The target is dihydroflavonol 4-reductase from Pentapetalae, a plant enzyme of flavonoid biosynthesis. Its site combines a largely hydrophobic patch, polar loops and a cluster of basic side chains.

Target sequence: MSGAGKVVCVTGASGYVASWLVKLLLEHHYTVRATIRDPSDPRKVAHLKELEGSKERLDLFQADLNEDGSFDSAVDGCDGVFHAASPVFSSVTDPQVELVEPAVKGTLNVLRSCRKVPSVKRVVLTSSTAAVMVNKNPPSSDVIVDETYFSDPEICKEKELWYPLSKTLAEEAAWKFANENGIDLVVMNPCLVLGPLLQPTLNLSSEMILNLVREGIFCMQSSSRVRQSFSVA

The starting design, an 85-residue minibinder: MFIVFTANNSTFVIEASGGTLVVVIFDDDGSELFEILMELDPDNWEETAAEVIAKLASSSDDDDPDKAAAVKKVLEKFVEKVKKQ

In silico complex, binder last:
């Protein structure tokens, strides 16, 4: 029972990647503290409550990424934190204000809550290949990406690539905060197929793409970066 | 190019600039459902990006018609912007 007696927080737990993390943690006998922006919505909680071990070892918390301090109660007493929550948006007129700034602020809000809790041994940040691929010398598909690979924010700005910019700046802020506060930070970068021409074999229907995300295989590596592969299709 | 739209409680972000194509899909709680980032040949990346978007649109022909319509709208906007550059 590798997780017995350990308490882990998962932010944004209703999401696809995060709910798989909750499932795996419960299977390994962790106690899980899951944050959800709106836990009154049955669509956000039903799939979590059906998980094996959830009745005994899953606790749900309301938390809003935009509110400093809203993660304090969920993180209190935890041994580790998986930060998977992202800002919510339905449309974007000003990507700098509506995508980039909330990504940075939200990440720091969670880390400030972690800083208050001495029992938190490790924080795992879910980031993106977009935080490593937009630079002058992007890594090839056969290169293992580590914490030294970053997208260049100036190139992101010049190309007006706002999602890569948001992920890059949020991860940079997280590393800076962790170094200044002695937090053991690990970054997971779920990774899709990379290459100069991502396969004409991207044969997936929109429905298949969504189903693969819901049913997909999740890989975790011990390094600061993680490559996720889709092997079910 | 930067396009954001919603369909079936999901938010789609599509960015295409200077040989880089980014497609990200989020649920309505902000969780990332799908991400693809491609670095394409700078000499013909616009055509390749349009082909990727078209394959995503065509692969949903017998699927959810609201999603298919949304993807086709994105493709039309992308092709129009590419032709004007």
């Amino acid at each position: 029972m590798s997780g017995a007696g350990k308490v882990v927080c998962v932010t944004g737990a209703s999401g696809y990647v995060a709910s798989w993390l909750v499932k795996l943690l419960l299977e390994h006998h962790y106690t899980v503290r899951a944050t959800i922006r709106d836990p009154s919505d049955p669509r956000k909680v039903a799939h979590l409550k059906e998980l094996e071990g959830s009745k005994e070892r899953l606790d749900l918390f309301q938390a809003d990424l935009n509110e400093d301090g809203s993660f304090d109660s969920a993180v209190d007493g935890c041994d580790g934190v998986f930060h998977a929550a992202s800002p919510v948006f339905s449309s974007v007129t000003d990507p700098q204000v509506e995508l980039v700034e909330p990504a940075v602020k939200g990440t720091l809000n969670v880390l400030r809550s972690c800083r208050k809790v001495p029992s938190v041994k490790r924080v795992v940040l879910t980031s993106s290949t977009a935080a490593v691929m937009v630079n002058k010398n992007p890594p090839s598909s056969d290169v293992i990406v580590d914490e030294t690979y970053f997208s260049d924010p100036e190139i992101c700005k010049e190309k007006e690539l706002w999602y890569p910019l948001s992920k890059t700046l949020a991860e940079e802020a997280a590393w800076k905060f962790a170094n200044e506060n002695g937090i053991d930070l690990v970054v997971m970068n779920p990774c899709l197929v990379l290459g100069p021409l991502l396969q004409p074999t991207l044969n997936l229907s929109s429905e298949m793409i969504l189903n693969l995300v819901r049913e997909g295989i999740f890989c975790m590596q011990s390094s600061s970066r993680v490559r996720q592969s889709f092997s079910v299709a | 190019m930067f396009i954001v739209f919603t369909a079936n409680n999901s938010t789609f972000v599509i960015e295409a600039s200077g040989g880089t194509l980014v497609v990200v899909i989020f649920d309505d709680d902000g969780s990332e459902l799908f991400e693809i980032l491609m670095e394409l040949d700078p000499d013909n990346w616009e055509e390749t990006a349009a082909e990727v978007i078209a394959k995503l649109a065509s692969s949903s022909d017998d699927d959810d018609p609201d999603k298919a319509a949304a993807v086709k709208k994105v493709l039309e906007k992308f092709v129009e912007k590419v032709k004007k550059q």

The binder lays its strands against the target's F89, L161, W162 and Y163, while an acidic loop faces the target's R37, R43 and K44. Every structure and outcome here is computed, with no affinity measurements behind it. Each mutant is built on the incumbent, the best design so far, and compared with it.

The first mutant is L33->Q, and predicted binding is enhanced by it. The leucine, on the binder's fourth strand, only grazes the target's Y16. Glutamine hydrogen-bonds to that residue's backbone and to the target's Q199, suggesting that this spot rewards a polar tip. The pose shifts, and Q33 is carried forward.

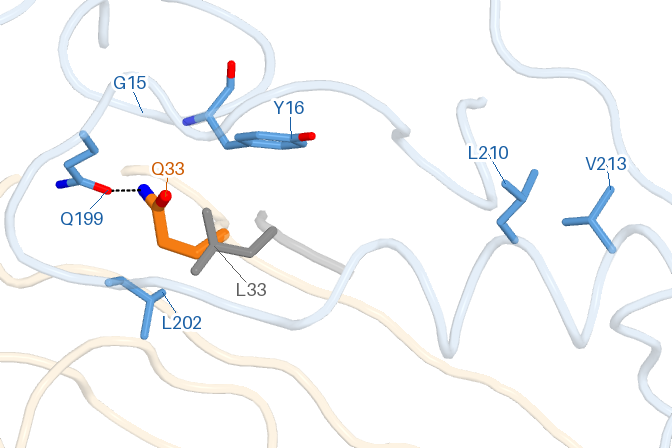
L33->Q near the target's Y16 and Q199, with the old side chain gray, the new one orange and target residues blue. The close-ups each come from a single predicted structure, whose polar contacts are dashed; the text goes by what most predictions agree on, which may be fewer bonds.

Per the model, S10->N + V13->Y + F34->G probably enhances recognition of the target. On the binder's second strand, the larger Y13 reaches the target's L99, where valine lay against F89. Glycine gives up the phenylalanine's contact with the target's I209, and position 10 has no lasting contact either way. The credit cannot be divided, and all three changes join the incumbent.

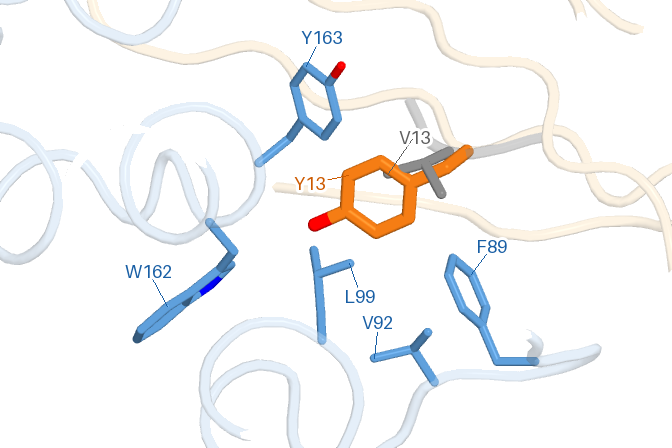
V13->Y among the target's F89, L99 and Y163.

Carrying E15->I + E32->T + I36->V, the binder is expected to attach far less firmly, and no reliable pose emerges. The binder's E15 had hydrogen-bonded to the backbone of the target's W162 and Y163, which an isoleucine side chain cannot do. Its E32 had bonded to the target's Y163 and paired with K167. Losing these glutamates seems likelier to matter than trimming the peripheral I36. The mutant is dropped.

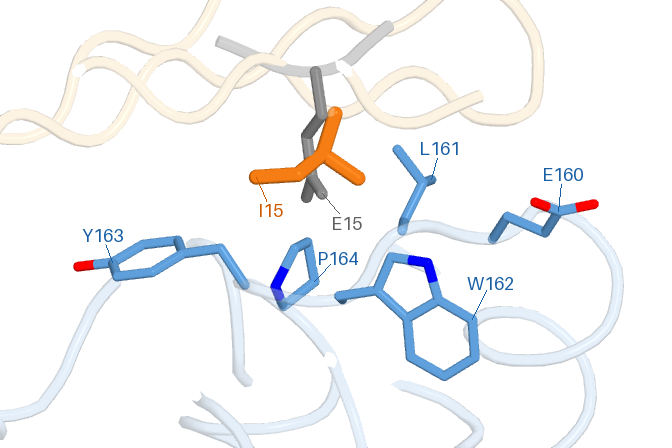
E15->I near the target's L161, W162 and Y163, laid onto the incumbent's pose.

With Y13->R + E15->L + D29->E, the modelled complex appears far less stable than the incumbent and cannot be placed with confidence. The binder again loses E15's hydrogen-bonding group, puts a charge where Y13 met the target's L99, and lengthens an aspartate bonded to the backbone of the target's R37 and D38. Any of these could be responsible, and none is kept.

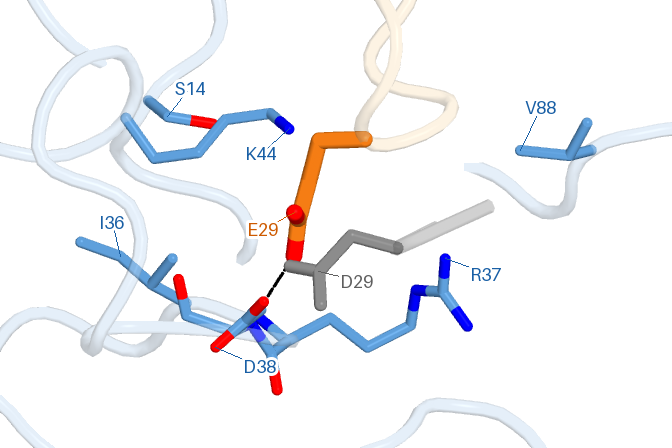
D29->E near the target's R37, D38 and K44.

Next comes D27->Q, and predicted binding is diminished by it. This binder loop residue trades a hydrogen bond to the target's S14 for one to K44. The pose moves, and the binder's N9 and T11 lose packing contacts. The longer side chain may fit the loop less well, so D27 stays.

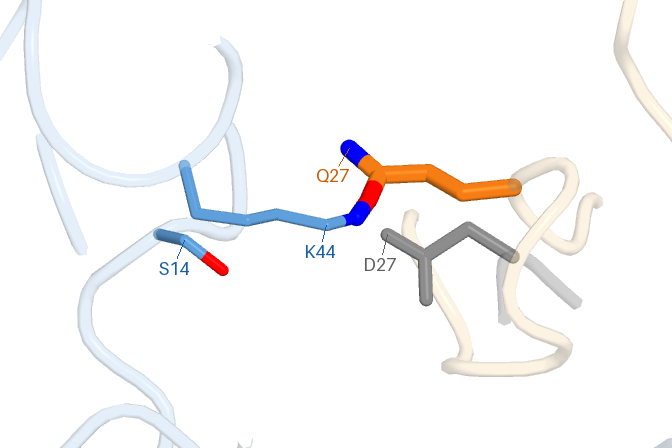
D27->Q beside the target's S14 and K44.

In the model, F26->A probably impairs recognition. The ring, on the binder's third strand, rests against the target's S86, F89 and Y163, whereas alanine reaches only F89. Nearby loop hydrogen bonds rearrange too. A methyl group seems too little to replace those contacts, and the change is discarded.

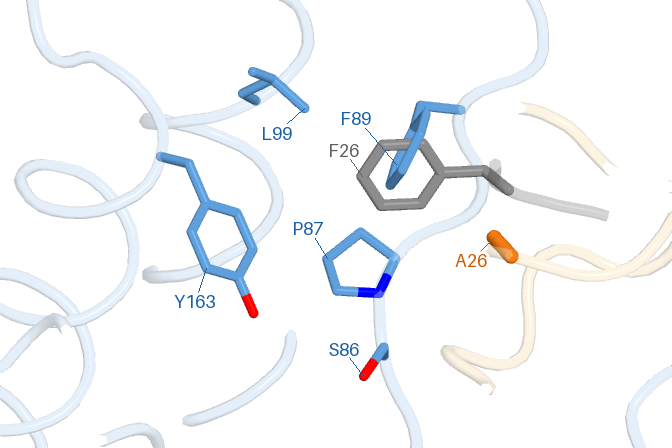
F26->A near the target's S86, F89 and Y163.

Carrying K83->R, the binder is predicted to attach about as firmly as before. Both side chains are positive, and neither makes steady target contact from the binder's second helix. The shifted pose adds a salt bridge from the binder's D27 to the target's K44, without evident benefit. The incumbent stands.

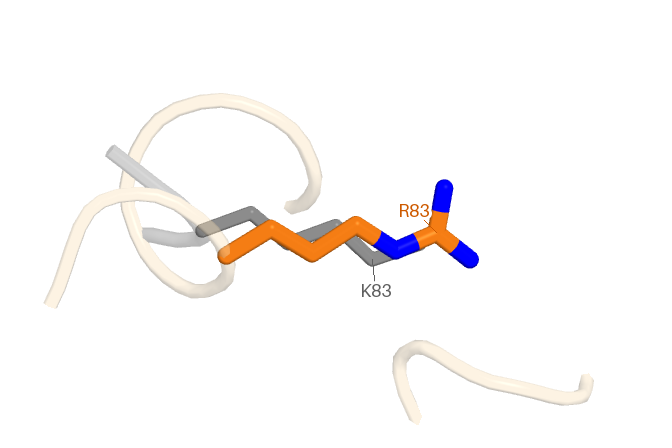
K83->R, with the incumbent laid onto the new pose and no target residue close enough to draw.

With F2->I, the computed complex appears about as stable as the incumbent. On the binder's first strand, isoleucine covers the target's V92 and P95 just as phenylalanine does, so an aromatic ring seems unnecessary. Elsewhere, the binder's Y13 gains contact with the target's F89 while its T11 loses it. The change is not adopted here.

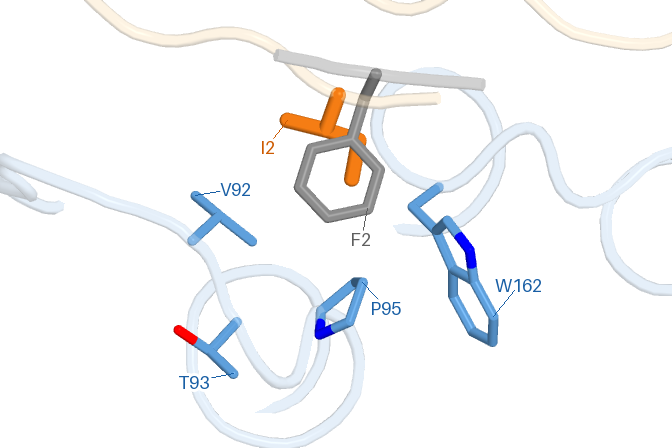
F2->I beside the target's V92 and P95.

Now consider V24->L + F26->I + M38->T: predicted binding is weakened. The binder's L24 adds contact with the target's F89, but I26 no longer reaches Y163, and the binder's E32 loses its hydrogen bond to that tyrosine. Position 38 is marginal before and after. Disturbance around the target's Y163 may outweigh the added packing, and the set is dropped.

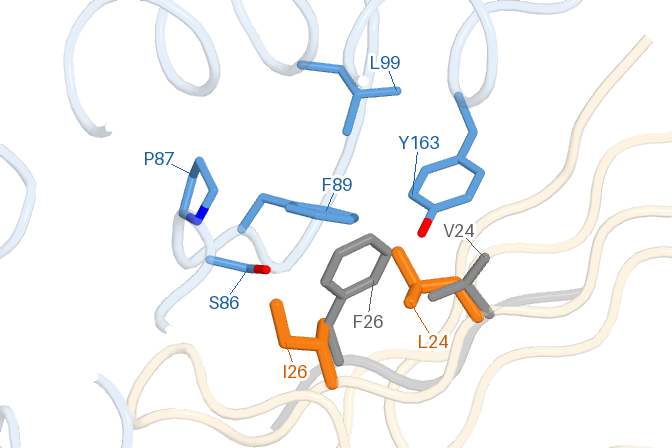
F26->I + V24->L near the target's S86, F89 and Y163.

According to the model, N9->D + F26->A + E35->F probably impairs recognition. The binder's D9 gains a salt bridge to the target's R43, but A26 makes no lasting contact. F35 lies against the target's T129, A130 and Y163, sacrificing the glutamate's hydrogen bonds to S128 and Y163. Since F26->A is already unfavorable alone, the other two changes are hard to judge. None is retained.

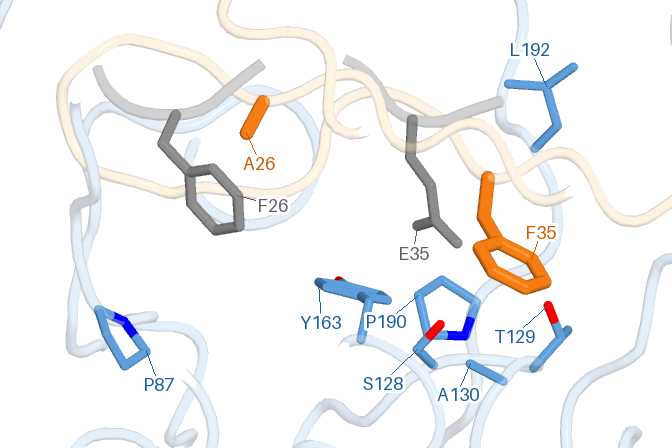
E35->F + F26->A near the target's S128, T129, A130 and Y163.

Carrying D29->W, the binder is expected to attach less firmly. Tryptophan lies against the target's S14, G15 and K44, but forfeits the aspartate's hydrogen bonds to the backbone of R37 and D38. A small acidic group plausibly suits this basic corner better than a bulky ring, and D29 remains.

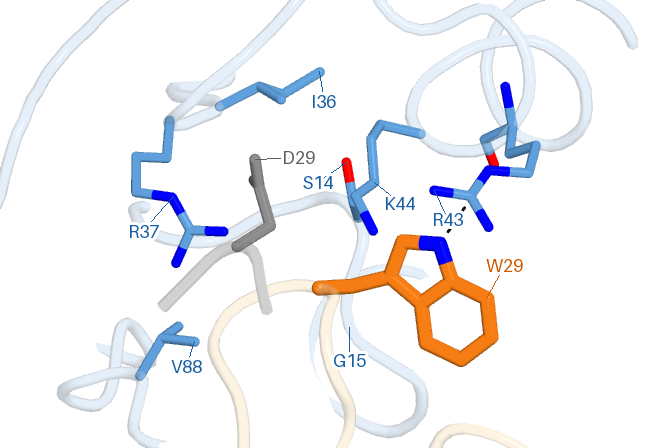
D29->W among the target's S14, G15, R37 and K44.

With S17->N + E32->D + E35->T, the modelled complex appears much less stable than the incumbent, with no trustworthy pose. Aspartate keeps the charge at binder position 32 but may fall short of the target's Y163 and K167. Threonine likewise shortens the reach toward the target's S128, and asparagine alters a serine bonded to the backbone of its K159. The effects cannot be separated, and the mutant is set aside.

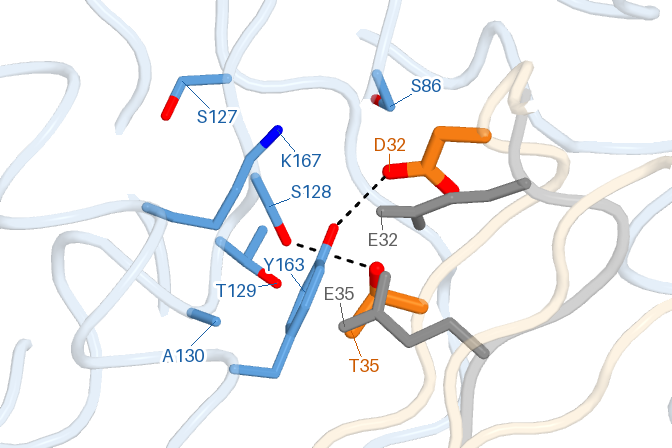
E32->D + E35->T near the target's S128, Y163 and K167.

The next mutant is D29->Q + S31->R + E35->G, and predicted binding falls sharply, leaving the pose uncertain. The binder's small S31 had hydrogen-bonded to the target's S14, G15 and S86, in a space arginine may overfill. Two acidic side chains with hydrogen bonds of their own also disappear, so no single cause stands out. The incumbent is unchanged.

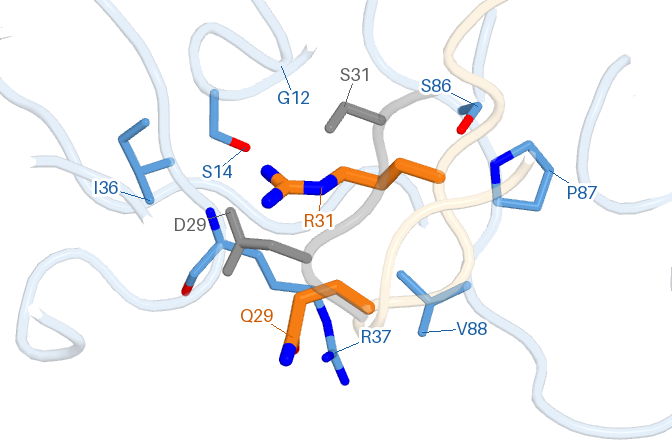
D29->Q + S31->R near the target's S14, R37 and S86, laid onto the incumbent's pose.

Per the model, G30->L probably impairs recognition severely, and no convincing pose is found. This binder loop glycine makes a backbone-to-backbone hydrogen bond with the target's S86. Leucine may crowd that close approach or resist the backbone shape the turn needs. Glycine stays.

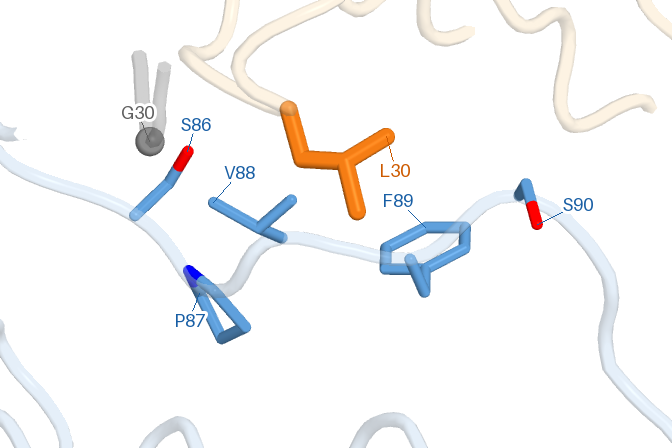
G30->L near the target's S86, P87 and V88, laid onto the incumbent's pose.

Carrying F26->Q + D27->N + S60->I, the binder is predicted to attach more firmly. Its Q26 still rests on the target's F89 and adds hydrogen bonds to the backbone of P87 and F89, which neither alanine nor isoleucine could offer. N27 gives up the bond to the target's S14, so that bond appears dispensable, and position 60 has no steady contact. Q26 is a plausible source of the gain but is never tested alone. All three are carried forward.

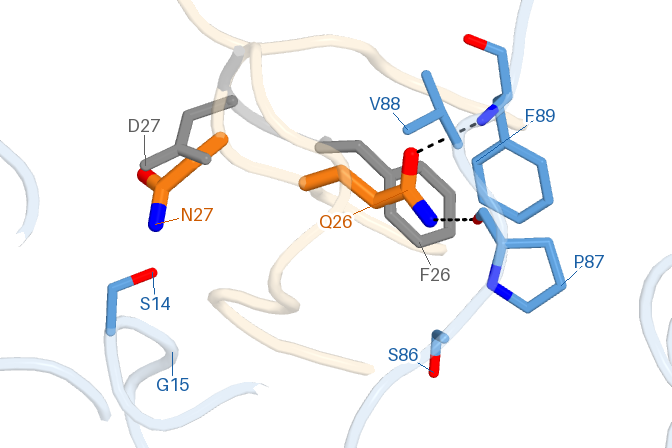
F26->Q + D27->N near the target's S14, P87 and F89, with the previous incumbent laid onto the new pose.

When F2->I is tried on this new background, the computed complex appears more stable than the incumbent. Isoleucine keeps contact with the target's V92 and W162 but leaves P95. Elsewhere, the binder's N9 gains a hydrogen bond to the target's R43, and its V52 meets L202. These contacts do not clearly explain why a previously neutral change now helps. It is kept.

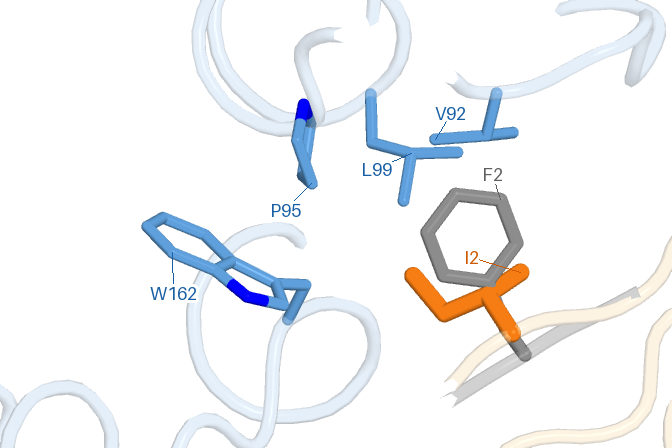
F2->I among the target's V92, P95 and W162.

That mutant is the best overall, with a confidently modelled interface and predicted binding far better than the start's.

Final sequence: MIIVFTANNNTFYIEASGGTLVVVIQNDDGSEQGEILMELDPDNWEETAAEVIAKLASSIDDDDPDKAAAVKKVLEKFVEKVKKQ

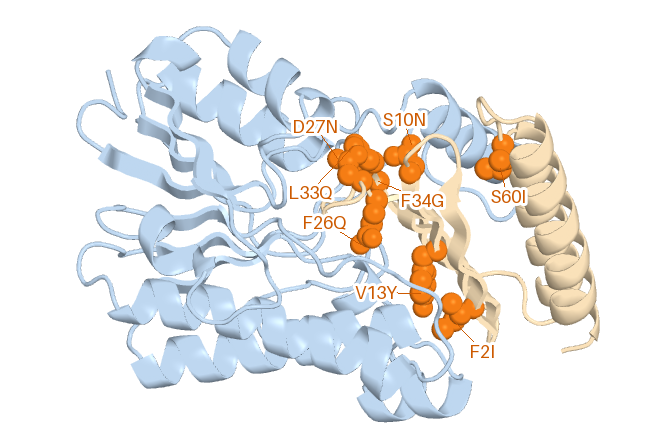
The final complex, with the target pale blue, the binder pale orange and side chains that differ from the start as orange spheres.

For this target, the predictions favor hydrophobic packing alongside precisely placed polar groups. The binder's I2, V4, Y13, V22 and V24 cover the target's F89, V92, L99, W162 and Y163. Glutamine is favored at binder position 33, though its initial hydrogen bonds are not evident in the final interface. It also suits position 26, where it both packs and bonds to the target's backbone.

The favored designs keep glutamates at binder positions 15, 32 and 35, bonding around the target's Y163, S128 and K167. Every mutant replacing one fares far or plainly worse, although always with other changes present. The binder's loop appears to need small residues: aspartate at 29, glycine at 30 and probably serine at 31. The predictions argue against adding bulk to that loop, shrinking position 26 to alanine, or exchanging the glutamates for shorter or nonpolar side chains.